The target was a restriction endonuclease domain-containing protein from unclassified bacteria, possibly a single domain of it.

Target sequence: MRLVRAARSQYAASGYTRIFADLPGERPPRSLHLPGFSPSRPDLTGRDPANRLLVVEVETCDTLDLEETARQWQLFRAYADNCGGEFHLVVPEECRDRATEILDRLSLRVDRLLSFPLAEA

Starting nanobody (both chains numbered sequentially): QVQLQESGGGLVQAGGSLRLSCAASGTLGRNYVFGWYRQAPGKEREFVAAILRNGSTNYADSVKGRFTISRDNAKNTVYLQMNSLKPEDTAVYYCAVVDDDVDGESDSEYWGQGTQVTVSS

All structures and outcomes here reflect a model's prediction of the interface, and none was measured in a laboratory.

The first variant combined V98→F and G104→T in CDR3, and its predicted affinity was higher. The starting nanobody had no reliable placement on the target, whereas F98 now lay against target P35 and T104 made no persistent contact. An aromatic ring suits proline's nonpolar surface and may have anchored the binder, although the replacements were not separated. This variant became the reference, the design on which further replacements were made and judged.

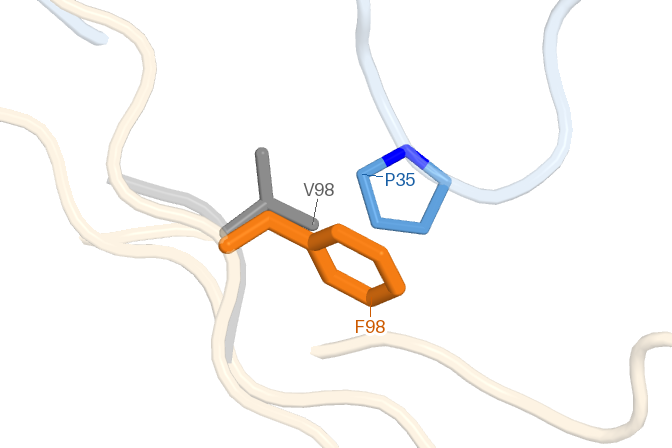
V98→F beside target P35, with the old side chain gray, the new one orange and target residues blue. The close-ups each come from a single predicted structure, whose polar contacts are dashed; the text goes by what most predictions agree on, which may be fewer bonds.

N31→R in CDR1 with S106→L in CDR3 was disfavored by the calculation. N31 had rested against target C83, and the longer, charged arginine kept no stable contact. Position 106 did not engage the target in either form, making position 31 the likelier cause.

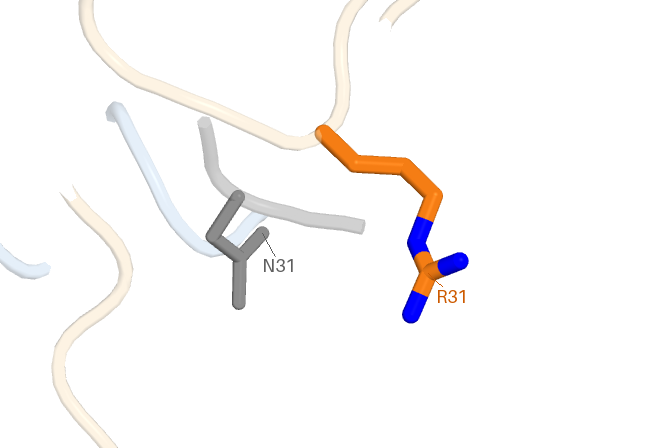
N31→R, with the earlier binder overlaid on the new pose and no target residue near enough to draw.

The pair R30→Q in CDR1 and S106→N was predicted to be neutral. Glutamine removed a positive charge near target R47, but neither new residue formed a lasting contact. Relieving that possible repulsion apparently mattered little, and the reference was kept.

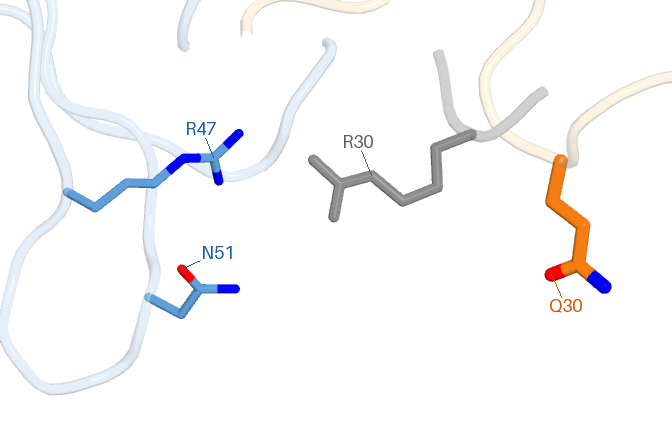
R30→Q with target R47 and N51.

Three CDR3 replacements, E105→G, S106→R and D107→I, were together expected to enhance affinity. G105 gave up the glutamate's salt bridge to target R27 and only grazed target R30, while R106 remained unengaged. D107 had brushed target R30 and H33, whereas isoleucine packed against H33. Nonpolar contact with the histidine ring may have outweighed the lost ion pair. All three were carried forward.

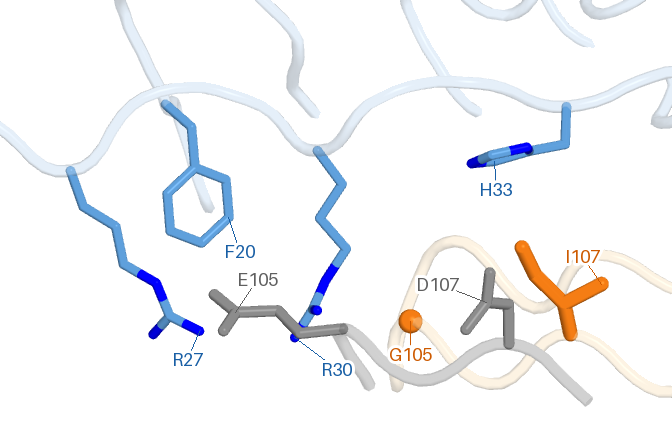
E105→G and D107→I with target F20, R27, R30 and H33.

N58→F in CDR2, combined with I107→T, was predicted to be beneficial. N58 had only skimmed target P35, G36 and F37, but the phenylalanine settled against target F37 and A78, a nonpolar patch suited to a ring. T107 retained little contact with target H33. Elsewhere, binder V102 gained packing with target Y79, and binder D103 lost a salt bridge to target R18. The added packing plausibly outweighed the losses, and this became the reference.

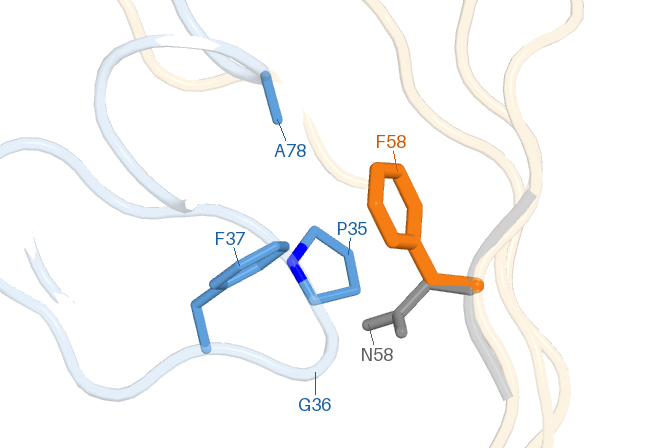
N58→F with target P35, G36, F37 and A78.

With F98→Y alone, predicted affinity was lower. Tyrosine kept the packing on target P35 and also reached H33, so lost contact did not explain the result. Its hydroxyl may have been partly buried without a hydrogen-bond partner.

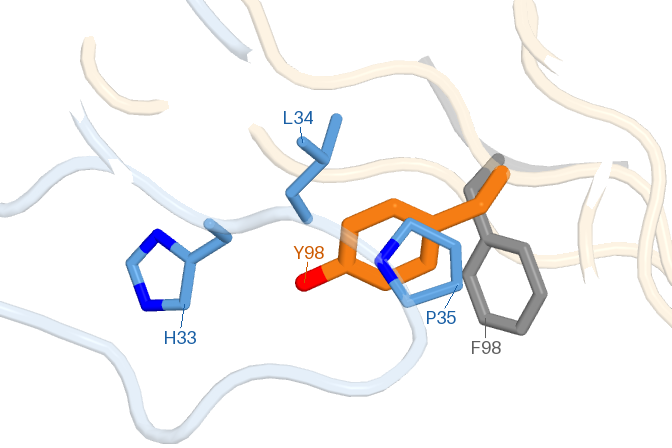
F98→Y with target H33, L34 and P35.

Y32→D in CDR1 with N54→V in CDR2 left predicted affinity about the same. Before and after, these positions only brushed target N82 and D81, respectively, which suggested that both were peripheral. Binder N31 gained packing on target N82 and the salt bridge from binder D103 to target R18 returned, but the reference stood.

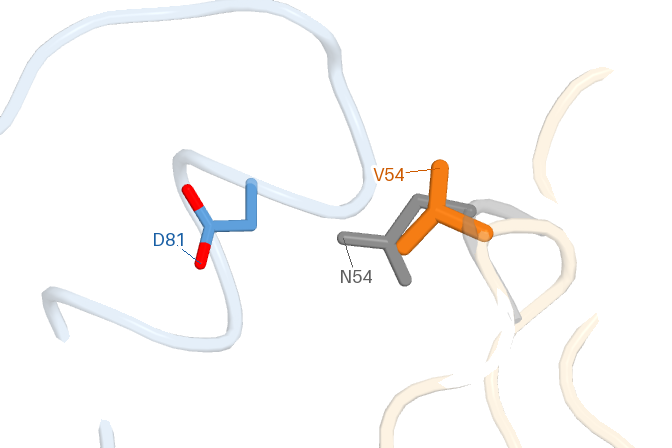
N54→V beside target D81.

The single replacement N31→L was predicted to be deleterious. Leucine preserved the packing on target C83, but a backbone hydrogen bond with target N82 disappeared. Since arginine had also appeared in a disfavored variant, the site seemed to prefer a compact polar amide at this helix.

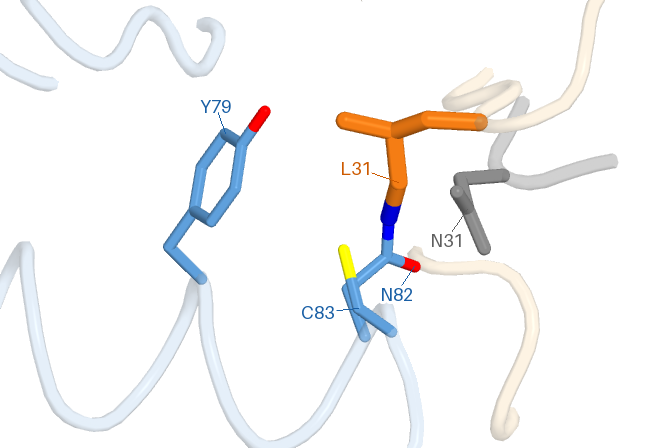
N31→L with target Y79, N82 and C83.

V102→I in CDR3 was neutral in the calculation and was not retained. Both residues packed against target L32 and L53. Isoleucine lost the contact with target Y79 and gained a backbone hydrogen bond with target R30, apparently an even exchange at a hydrophobic site that accepted either branched side chain.

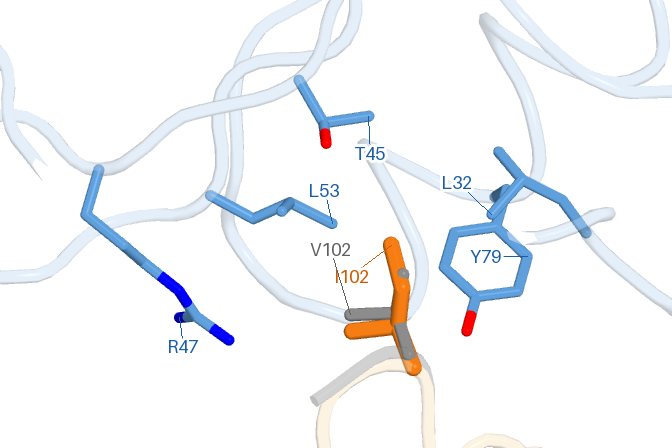
V102→I with target L32, T45, R47, L53 and Y79.

L52→I in CDR2 with F98→W was not expected to change affinity appreciably. I52 covered target A78 and N82 as leucine had, W98 stayed on target P35, and binder V102 added a backbone hydrogen bond with target Y79. Tolerance of tryptophan suggested that tyrosine's drawback had not been size alone. The reference was unchanged.

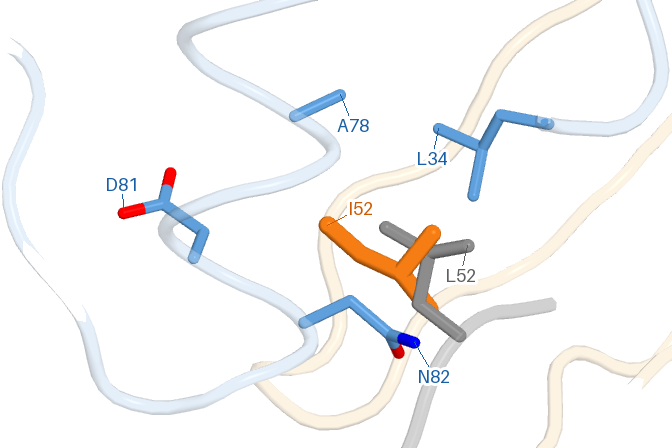
L52→I with target L34, A78, D81 and N82.

When D100→R in CDR3 accompanied V102→I, predicted affinity was far lower, and the binder could no longer be placed reliably. Because V102→I alone had been neutral, D100→R was implicated. The aspartate had hydrogen-bonded to the backbone of target H33 and to target Y79, and packed against both. A long, positive side chain probably could not reproduce this close network.

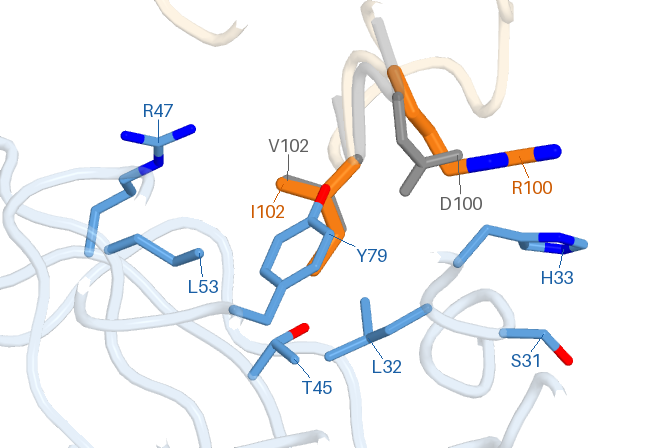
D100→R and V102→I with target S31, L32, H33, L53, Y79 and neighbors.

The calculation strongly disfavored L52→Q with F98→M. Q52 traded packing on target A78 for a hydrogen bond to its backbone and stayed against N82, while M98 spread from target P35 to H33 and L34. Binder D103 and T107 also gained contacts, with target R30 and H33 respectively. The contacts thus did not explain the decline; burying a polar amide or exchanging a rigid ring for a flexible chain may have been costly.

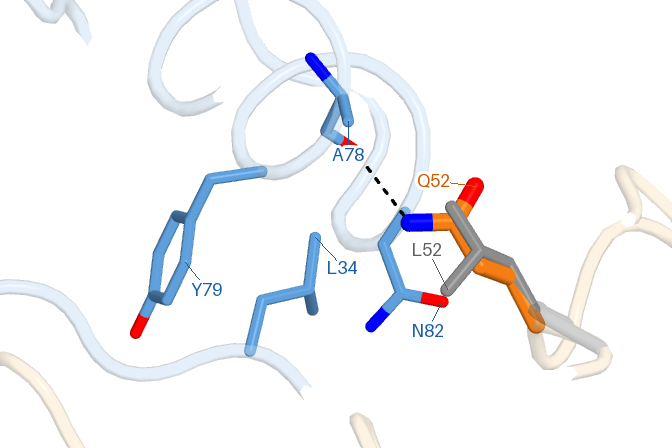
L52→Q with target L34, A78, Y79 and N82.

R30→S, V102→I and T107→I were jointly favored by the calculation. S30 lightly touched target N82, where arginine had made no lasting contact. I102 again packed on target L32 and L53, exchanging its Y79 contact for a backbone hydrogen bond with target R30, and I107 restored packing on target H33. In CDR1, N31 gained hydrogen bonds to target Y79 and N82, and Y32 a backbone bond with N82. The small serine may have let this loop settle closer, but its effect was not isolated. The variant became the reference.

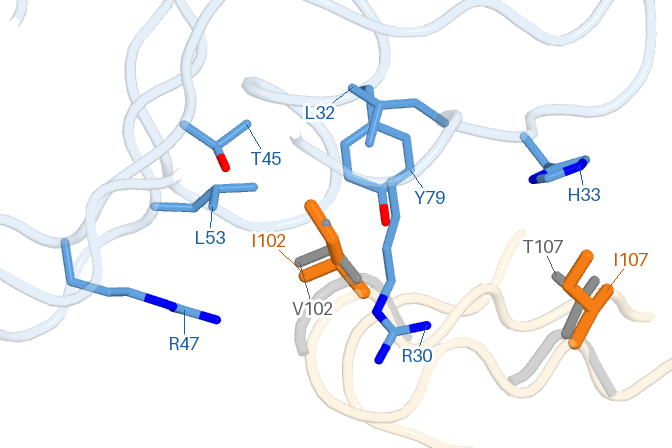
V102→I and T107→I with target R30, L32, H33, L53, Y79 and neighbors.

N54→S, I102→E and G105→D together were expected to reduce affinity sharply, and no dependable binding mode remained. N54 and G105 had made only glancing contacts, with target D81 and R30. I102 had packed against two target leucines, so placing a carboxylate there was the most plausible cause.

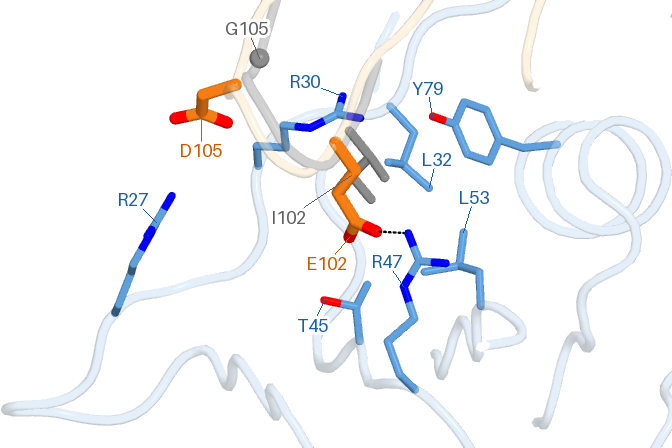
I102→E and G105→D with target R27, R30, L32, L53 and neighbors.

For F58→Y, predicted affinity was higher. The ring stayed on target F37 and exchanged its contact with A78 for one with P35, and the tyrosine hydrogen-bonded to the P35 backbone. Binder framework residue Y37 also gained packing on target P35 and a hydrogen bond to the backbone of target G36. Unlike at position 98, the added hydroxyl appeared to find a partner. Y58 was carried forward.

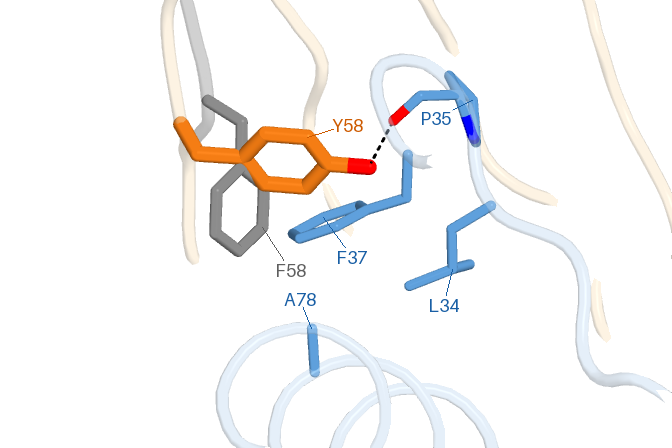
F58→Y with target L34, P35, F37 and A78.

The combination of V33→E in CDR1, D100→V and I102→V was predicted to be strongly deleterious, leaving the binder's position uncertain. Valine had been acceptable at 102 earlier, which pointed to the other two replacements. Glutamate put a charge where V33 had packed on target P35, and V100 lacked the carboxylate for hydrogen bonding to target H33 and Y79. Either could have been responsible.

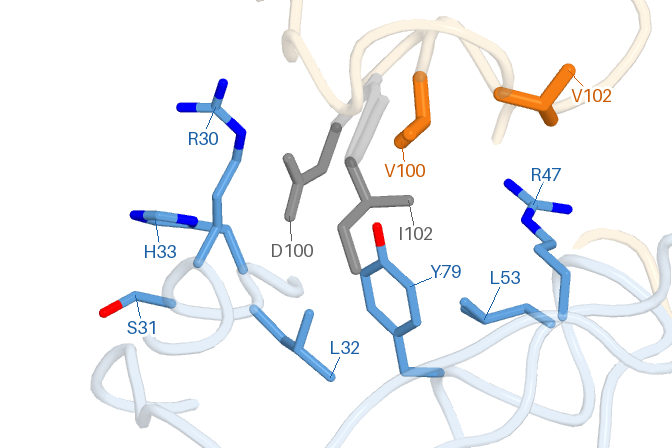
D100→V and I102→V, overlaid on the earlier design's pose, with target L32, H33, L53, Y79 and neighbors.

F98→D, I102→T and I107→V gave much lower predicted affinity, with no well-defined complex. The original residues had packed against target P35, the L32/L53 pair and H33, respectively. Each replacement was smaller and two were polar, so loss of nonpolar packing was a likely, though unapportioned, cause.

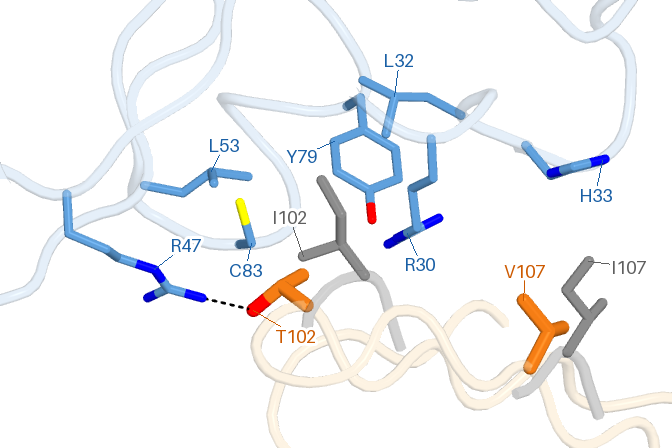
I102→T and I107→V with target R30, L32, H33, L53, Y79 and neighbors.

The best design overall was the F58→Y variant, which had a confidently modelled interface and far higher predicted affinity than the start. It carried R30→S, N58→Y, V98→F, V102→I, G104→T, E105→G, S106→R and D107→I.

Final sequence: QVQLQESGGGLVQAGGSLRLSCAASGTLGSNYVFGWYRQAPGKEREFVAAILRNGSTYYADSVKGRFTISRDNAKNTVYLQMNSLKPEDTAVYYCAVFDDDIDTGRISEYWGQGTQVTVSS

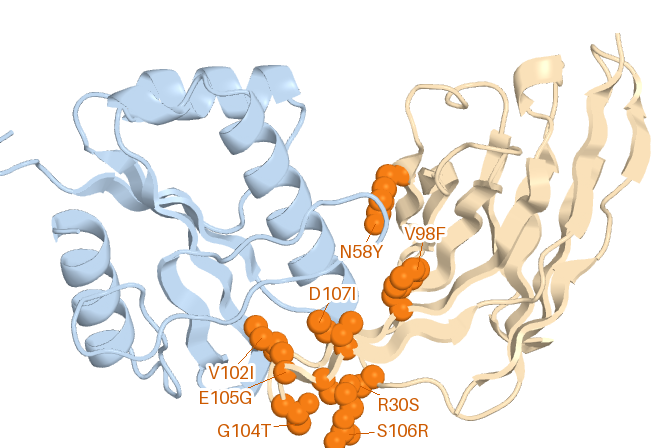
The final complex, with the target pale blue, the binder pale orange and side chains that differ from the start as orange spheres.

Overall, the predictions favored a binder that enclosed the target loop from L32 to F37 and hydrogen-bonded to the helix bearing Y79 and N82. Target P35 was surrounded by binder V33, Y37, F47, A50, Y58 and F98, with phenylalanine preferred over tyrosine at 98 and the reverse at 58, where a backbone partner was available. Branched hydrophobic side chains suited binder position 102 against target L32 and L53, 107 against target H33, and 52 against target A78 and N82.

The favored polar anchors were binder D100, bridging target H33 and Y79, and binder N31, bonding to target Y79 and N82. Binder Y32 and R53 added hydrogen bonds with target N82, and binder D103 paired with target R18 and R47, though these were not tested individually. The calculations argued against replacing D100 or N31 and, from combined replacements only, against acidic residues at 33, 98 or 102 and glutamine at 52 with methionine at 98.